# Designing a minibinder for Defective in cullin neddylation protein

The target is Defective in cullin neddylation protein from Sordariomycetidae.

Target sequence: MAKRKKEEQGRRDTPRITSGYLNSGGGADTARVASIEKAYDDLVDSSRGDNKESLSAETIQEYLESLDVNMENAELFVMMELIQAPGIGEITRQGFIDGWKGTDLTTFSKAAQKNYIRHKVAQLCIDPTYFRKVYRHAFIAGKEASQKALPLENALVFWQLLFSYPGRPWKSANRDWAKLWETFLNEKWTRSVNKDMWNMTLEFANKAMDDETLSFYSEEDSWPAVIDEFVAWYRQRDAMDVN

Starting binder, the first template: RRRRRRERERRRRRARLLFMIFAARARLRRLRDSDDQDEDTRPLIAIVQKRLEKYEEELEEAEE

Structure prediction before any mutation:
């Protein structure tokens, strides 16, 4: 009669009963995980150099196309974050399995995958916490594994995708910030983009969307140098436009 | 094993270049077709076109 007892788990350090009960409760989850594992293994095409641990770009392209993912917009970054891609054109077995296993899907059909992806893509532009997660993973996947920074040219490509629908447009009532940012960097910046600059650009973008005068900005705050230079550049252009 | 590592690296670079090319082409289309063109638009078109040409050259070299 003790089974209604919700274990506060002070005693859950006693493994015997917990381990037996977990066994009996794991059947449906085990089948779901096995389906994910089989789906990855079915993708492997040794003629392309795929193996059990990683898939080639060609196999990845076919997989994403089978799910109706648009690889020319922010949908690619949704997928890369979902499957924990270590780079563009890379899927690992562990990332694929861990990514899909972490979802709430109860079945792993192609239709279920498509529906899930459509939901996450729709969520991208309206959920700032989810956008930040995808945005931050894009840096990880975009840089070379042996490097700590993203080449400026590649970062600019990533920003134009992430700051456009179905990502989050970086625009306010009277400012196209994404275009101003791109213009500034092409004119005034030549250095690669490190992780801090990448992450802080989003934080600045979120604040700028609500405050076109940038009244939140202070030189005394710990903004990356590129943000200090952008604000100076922007204010100089804004003052000239008044004339 | 060394051959497999080099082959994987080459394929990853190719995939990255293809993605950059597609994204650069999409950006050019949006800049050229925009109704909101201003004094920044023409310089951006020139820059993105040069970037696209660089990626295309790198892809050609990678496929040798």
């Amino acid at each position: 009669m003790a089974k209604r007892k919700k274990e506060e788990q002070g005693r859950r350090d006693t493994p015997r009963i917990t381990s037996g009960y977990l066994n009996s409760g794991g059947g449906a989850d085990t089948a779901r995980v096995a389906s994910i594992e089989k789906a990855y293994d079915d993708l492997v095409d040794s003629s392309r150099g795929d193996n059990k641990e990683s898939l080639s770009a060609e196999t990845i392209q076919e997989y994403l196309e089978s799910l109706d993912v648009n690889m020319e917009n922010a949908e690619l970054f949704v997928m890369m974050e979902l499957i924990q891609a270590p780079g563009i054109g890379e899927i690992t077995r562990q990332g694929f399995i861990d990514g899909w296993k972490g979802t709430d899907l109860t079945t792993f059909s192609k239709a279920a995958q498509k529906n899930y992806i459509r939901h996450k893509v729709a969520q991208l532009c309206i959920d700032p916490t989810y956008f930040r997660k995808v945005y931050r993973h894009a840096f990880i996947a975009g840089k070379e594994a042996s490097q700590k920074a993203l080449p400026l040219e590649n970062a600019l490509v990533f920003w134009q995708l992430l700051f456009s629908y179905p990502g989050r447009p970086w625009k306010s009532a009277n400012r196209d910030w994404a275009k101003l940012w791109e213009t500034f960097l092409n004119e005034k910046w030549t250095r690669s983009v490190n992780k801090d600059m990448w992450n802080m650009t989003l934080e600045f973008a979120n604040k700028a969307m609500d405050d076109e005068t940038l009244s939140f900005y202070s030189e005394e705050d710990s903004w990356p140098a590129v943000i200090d230079e952008f604000v100076a550049w922007y204010r100089q252009r804004d003052a000239m436009d008044v004339n | 094993r060394r051959r497999r590592r080099r082959e994987r690296e080459r394929r990853r670079r190719r995939a990255r270049l293809l993605f950059m090319i597609f994204a650069a082409r999409a950006r050019l289309r949006r800049l050229r077709d925009s109704d909101d063109q201003d004094e920044d638009t023409r310089p951006l078109i020139a820059i993105v076109q040069k970037r696209l040409e660089k990626y295309e050259e790198e892809l050609e070299e990678a496929e040798e």

Every structure here is modeled rather than measured, so read each effect on binding as a prediction.

## Methionine in place of Arg14, leucine in place of Asp38, tyrosine in place of Ile47

Is binding lost when the binder takes these three substitutions?

Prediction: Yes, binding declines, and the template stays.

In the template, Arg14 and Asp38 form salt bridges with the target's Glu58 and Lys179, and Ile47 rests against its Asn186. Methionine and leucine cannot pair charges, which may matter, but the design has no reliable pose to inspect.

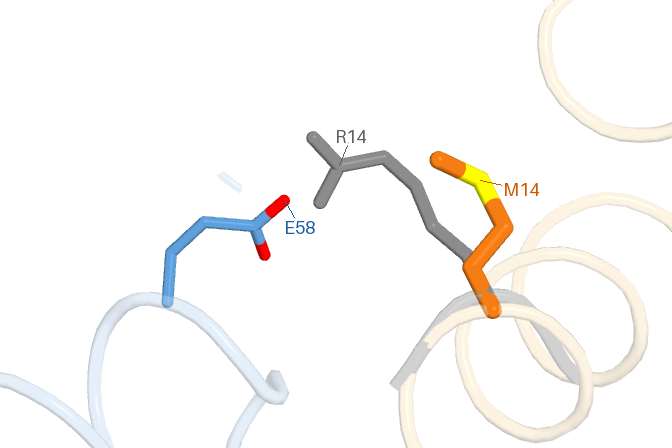
Methionine in place of Arg14, laid onto the template's pose near Glu58, with the old side chain gray, the new one orange and target residues blue. Here and below, any dashes link polar atoms that lie close in one sampled model; the description keeps to bonds found in a majority of the models.

## Phenylalanine in place of Leu18

Would phenylalanine at position 18 bind the target better or worse than the template's leucine?

Prediction: Far better. This design becomes the template.

Leu18 makes no lasting contact, whereas the larger ring reaches the target's Ala57 and Gln61. The binder's neighboring Phe19 also changes partners, leaving the target's Leu76, Phe158 and Leu161 for Ala57, Ile60 and Met71. The gain probably reflects both the new surface covered and this reseating of the first helix.

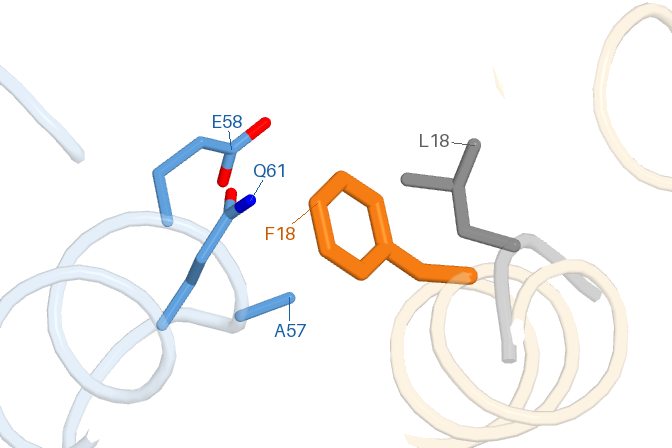
Phenylalanine in place of Leu18, with the target's Ala57, Glu58 and Gln61.

## Methionine in place of Arg11, valine in place of Arg12, lysine in place of Arg29

Do these first-helix substitutions help or harm the binder?

Prediction: They harm binding greatly, so none is kept.

Met11 lies against the target's Gly49 but gives up arginine's hydrogen bond there and its salt bridge to Asp50. Val12 still touches the target's Glu90, without pairing charges. Lys29, though positive, fails to hold the bridge to the target's Glu72, perhaps because it is shorter. Any of these losses could contribute.

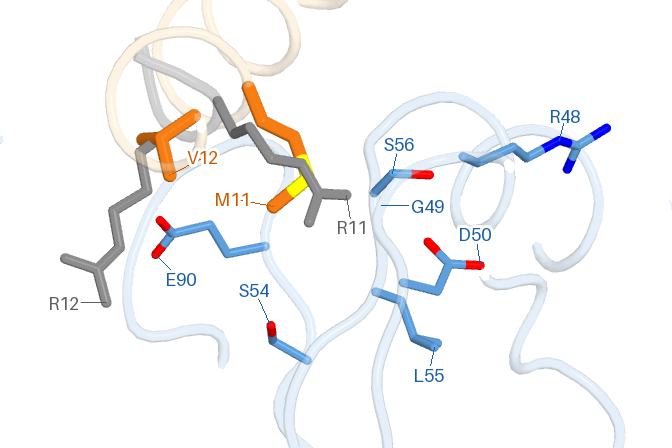
Methionine in place of Arg11 and valine in place of Arg12, with target residues including Gly49, Asp50 and Glu90.

## Isoleucine in place of Phe22, leucine in place of Arg30, threonine in place of Tyr55

Is this combination an upgrade over the template?

Prediction: Yes, it is an upgrade for binding, and all three carry forward.

Ile22 meets the target's Met71, where phenylalanine lay against Glu72. Leu30 trades a hydrogen bond to the target's Ser164 for packing against Gln160, while Thr55, in the second helix, gives up tyrosine's hydrogen bond to the target's Asn154. The binder's Met20 now reaches the target's Ile88, and Arg27 reaches its Leu156 and Val157. Better nonpolar packing plausibly outweighs the lost bonds, though no single substitution can take the credit.

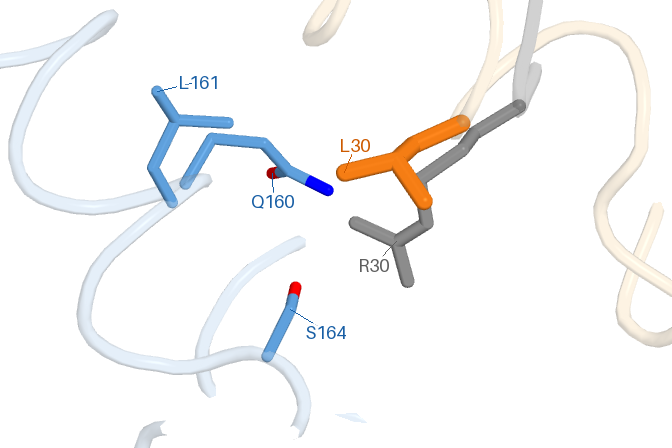
Leucine in place of Arg30, with the target's Gln160, Leu161 and Ser164.

## Leucine in place of Phe18, serine in place of Ala26, glutamine in place of Arg27

If these substitutions were made, would binding suffer?

Prediction: Yes, it would suffer badly. The template stands.

Leu18 loses the target's Ala57 and Gln61, and the binder's Phe19 returns to Leu76, Phe158 and Leu161. Ser26 only grazes the target's Glu72. Gln27 reduces the salt bridge with the target's Glu182 to a hydrogen bond and leaves Leu156 and Val157. Position 18 is the leading suspect, since its ring alone brought a large predicted gain.

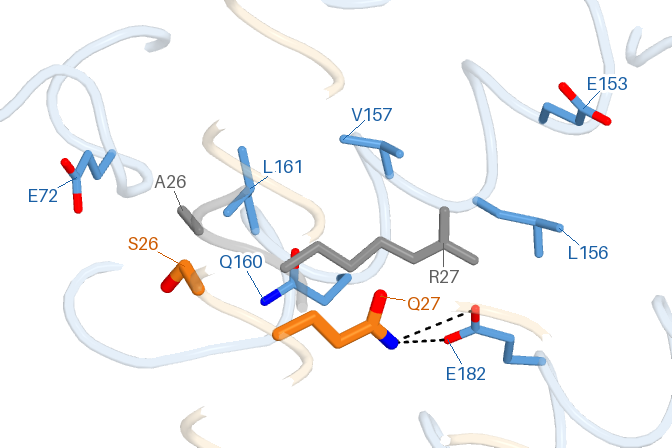
Glutamine in place of Arg27 and serine in place of Ala26, with target residues including Glu72, Gln160 and Glu182.

## Methionine in place of Arg11

Does binding survive methionine at position 11 on its own?

Prediction: Yes, essentially intact. The template keeps its arginine.

Arg11 hydrogen-bonds to the target's Gly49 backbone and Ser54. Methionine instead lies along that loop, touching Gly49, Ser54, Leu55 and Ser56, apparently an even trade. This points toward Val12 or Lys29 as the earlier trouble, although the template has since changed.

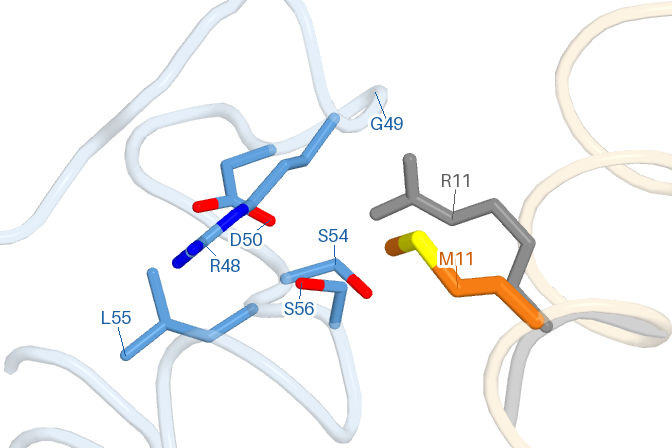
Methionine in place of Arg11, with target residues including Gly49, Ser54, Leu55 and Ser56.

## Asparagine in place of Phe19, glutamine in place of Arg27, lysine in place of Arg51

Is binding lost with this set?

Prediction: Yes, it declines steeply, and the set is dropped.

The design yields no dependable pose, so we can only consider what is removed. Phe19 fills a largely nonpolar patch including the target's Ile60, Met71 and Ile88, which small, polar asparagine should suit poorly. Arg27 pairs with the target's Glu182, and Arg51 with its Glu153, so their replacement may add to the damage.

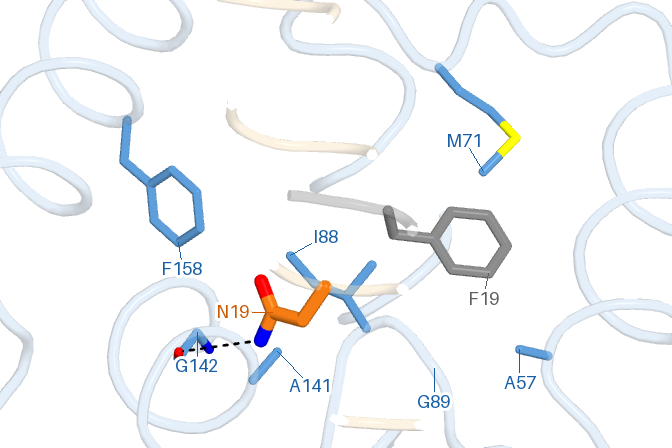
Asparagine in place of Phe19, with target residues including Ala57, Met71 and Ile88.

## Asparagine in place of Asp36

Would asparagine in the binder's connecting loop bind better or worse than aspartate?

Prediction: Neither; about the same. Asp36 stays.

Removing the charge loses a salt bridge to the target's Lys171 but also ends a close approach to its negative Asp176. These effects may cancel, and the backbone hydrogen bond to the target's Lys179 persists.

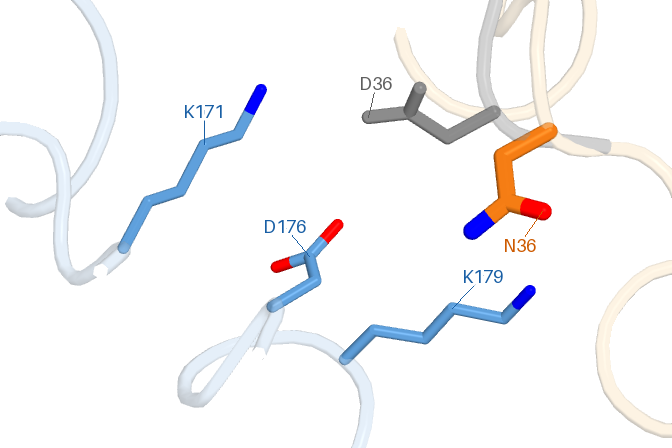
Asparagine in place of Asp36, with the target's Lys171, Asp176 and Lys179.

## Glutamine in place of Met20

Does glutamine at position 20 help or harm?

Prediction: It harms binding severely. Met20 stays.

Methionine nestles among the target's Ile88, Asn154, Val157 and Phe158, while glutamine merely brushes Asn154. The two side chains are similar in size, so polarity is the likely problem: an amide gives up favorable contact with water to enter such an oily site.

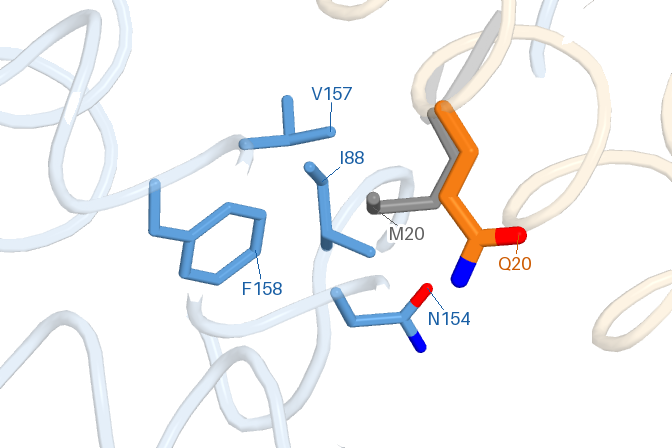
Glutamine in place of Met20, with the target's Ile88, Asn154, Val157 and Phe158.

## Phenylalanine in place of Arg16, aspartate in place of Arg27, arginine in place of Leu30

Are these substitutions an upgrade for binding?

Prediction: No, they are a major downgrade, and the template holds.

No trustworthy pose emerges. Arg16 lies against the target's Ile88 and Glu144 and hydrogen-bonds to its Gly142 backbone, a bond phenylalanine's ring cannot make. Asp27 would bring negative charge toward the target's Glu182, and Arg30 replaces the leucine that packs against its Gln160. We cannot apportion the blame.

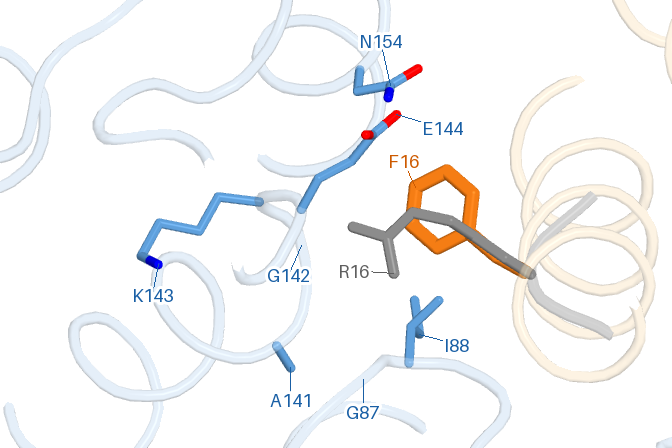
Phenylalanine in place of Arg16, with target residues including Ile88, Gly142 and Glu144.

## Methionine in place of Arg11, glutamine in place of Arg12, histidine in place of Ala24

If these three were made together, would binding suffer?

Prediction: No, it would improve. This design is the new template.

Met11 again swaps hydrogen bonds for packing along the target's loop. Gln12 replaces the salt bridge to the target's Glu90 with a hydrogen bond, which valine could not offer. His24 rests on the target's Val157, which alanine scarcely reaches. Since Met11 alone is predicted to be neutral, the gain probably involves Gln12, His24 or the combination.

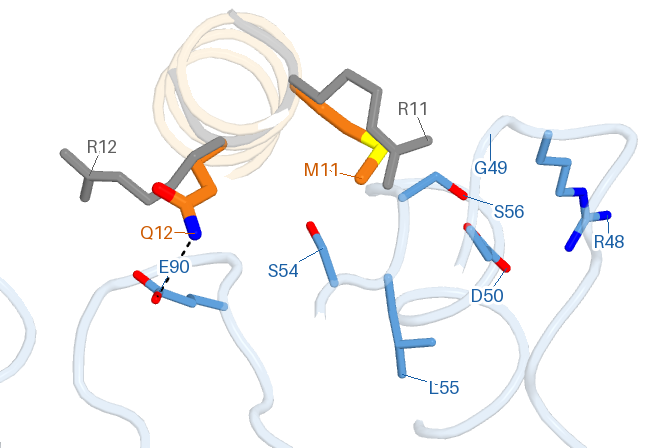
Methionine in place of Arg11 and glutamine in place of Arg12, with target residues including Gly49, Ser54 and Glu90.

## Histidine in place of Ala23, glutamate in place of Asp38, glutamine in place of Arg51

Does binding survive these substitutions intact?

Prediction: No, it weakens sharply. None carries forward.

Ala23 touches the target's Val157. Histidine adds Leu76, Leu161 and a hydrogen bond to the Met71 backbone, yet the binder's Met20 loses the target's Ile88 and Phe158, suggesting that the ring crowds it out. Meanwhile, Glu38 drops the salt bridge to the target's Lys179, and Gln51 loses both the bridge to its Glu153 and the hydrogen bond to Asn186. New contacts at one position need not repay losses elsewhere.

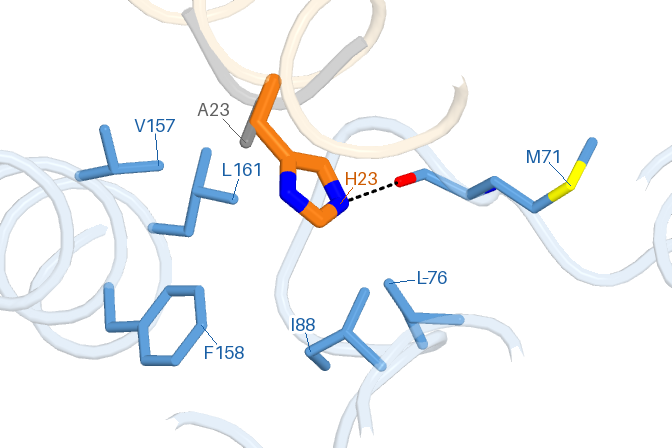
Histidine in place of Ala23, with target residues including Met71, Leu76, Val157 and Leu161.

## Methionine in place of Arg27

Is binding lost with methionine at position 27?

Prediction: No, it is preserved at about the same level. Arg27 stays.

Methionine gives up the salt bridge to the target's Glu182 and the hydrogen bond to Gln160, but packs against both and against Val157. The charge thus seems dispensable when a long nonpolar chain takes over.

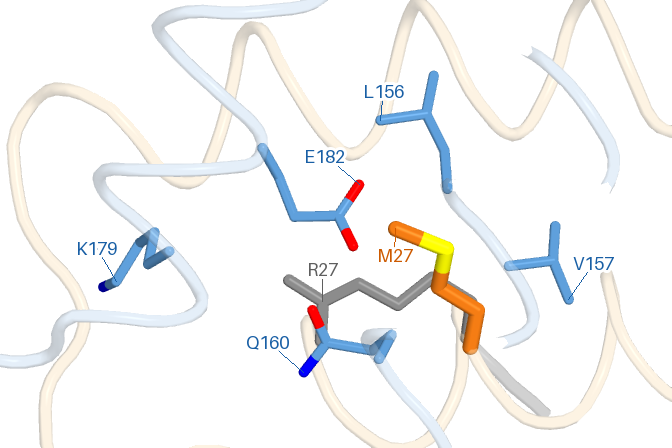
Methionine in place of Arg27, with target residues including Val157, Gln160 and Glu182.

## Glycine in place of Ala26

Would glycine at position 26 bind better or worse than the template's alanine?

Prediction: Neither; there is little difference. Ala26 stays.

Alanine's methyl group touches the target's Glu72, while glycine only skims Glu72 and Leu161. That contact appears to add little, and glycine's usual cost to a helix is not evident here.

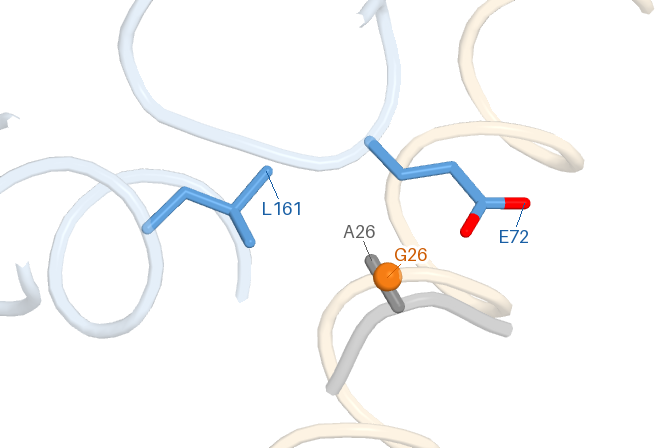
Glycine in place of Ala26, with the target's Glu72 and Leu161.

## Leucine in place of Arg14, leucine in place of Arg51, arginine in place of Lys54

Do these substitutions help or harm?

Prediction: They harm binding, and the template is unchanged.

Leu14 loses the salt bridge to the target's Glu58. Leu51 still touches the target's Glu153 but can neither pair with its charge nor hydrogen-bond to Asn186. Arg54 preserves lysine's bridge to Glu153, making the leucines the likelier cause.

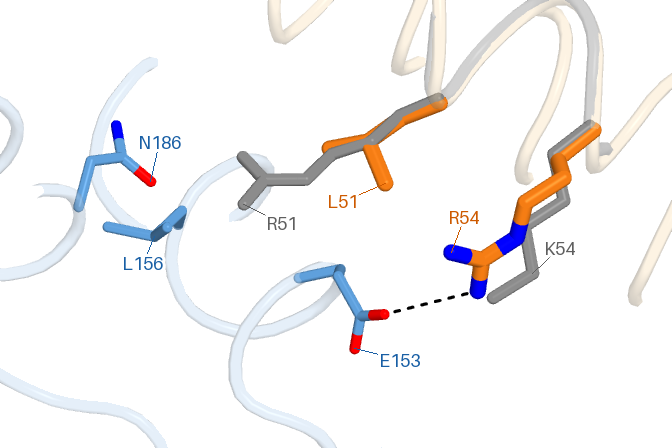
Leucine in place of Arg51 and arginine in place of Lys54, with the target's Glu153, Leu156 and Asn186.

## What the target wants from a binder

The best design overall carries Met11, Gln12, Phe18, Ile22, His24, Leu30 and Thr55. It has a confidently modeled interface and is predicted to bind far better than the starting binder.

Final sequence: RRRRRRERERMQRRARLFFMIIAHRARLRLLRDSDDQDEDTRPLIAIVQKRLEKTEEELEEAEE

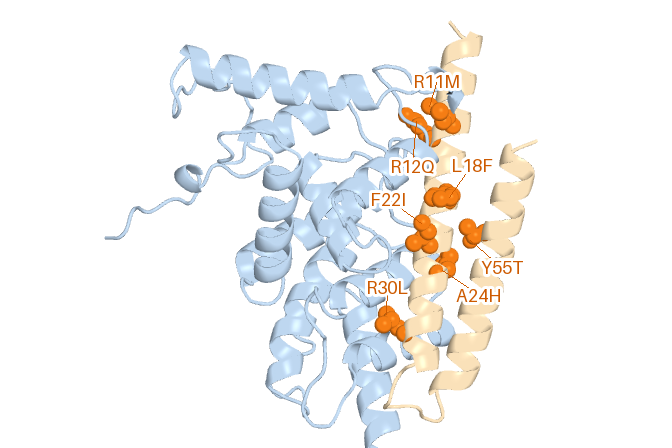
The final complex, with the target pale blue, the binder pale orange and side chains that differ from the start as orange spheres.

The predictions favor a nonpolar center on the binder's first helix: an aromatic ring at 18 against the target's Ala57 and Gln61, and methionine at 20 against its Ile88 and Phe158. These have the clearest evidence, from single substitutions. Phe19 and Ile22 extend the patch over the target's Met71, and His24 covers its Val157.

Around that center, they favor keeping the binder's Arg14, Arg16, Arg29 and Arg51 opposite the target's Glu58, Glu144, Glu72 and Glu153, Asp38 opposite its Lys179, and a hydrogen-bond donor at 12 facing its Glu90. Support here comes only from combined substitutions. Binder positions 11 and 27 accept arginine or methionine, 26 accepts alanine or glycine, and 36 needs no charge.

The predictions argue against returning to leucine at 18 or placing glutamine at 20. Less certainly, they disfavor a small polar residue at 19, bulk at 23, glutamine or aspartate at 27, and stripping several salt bridges at once.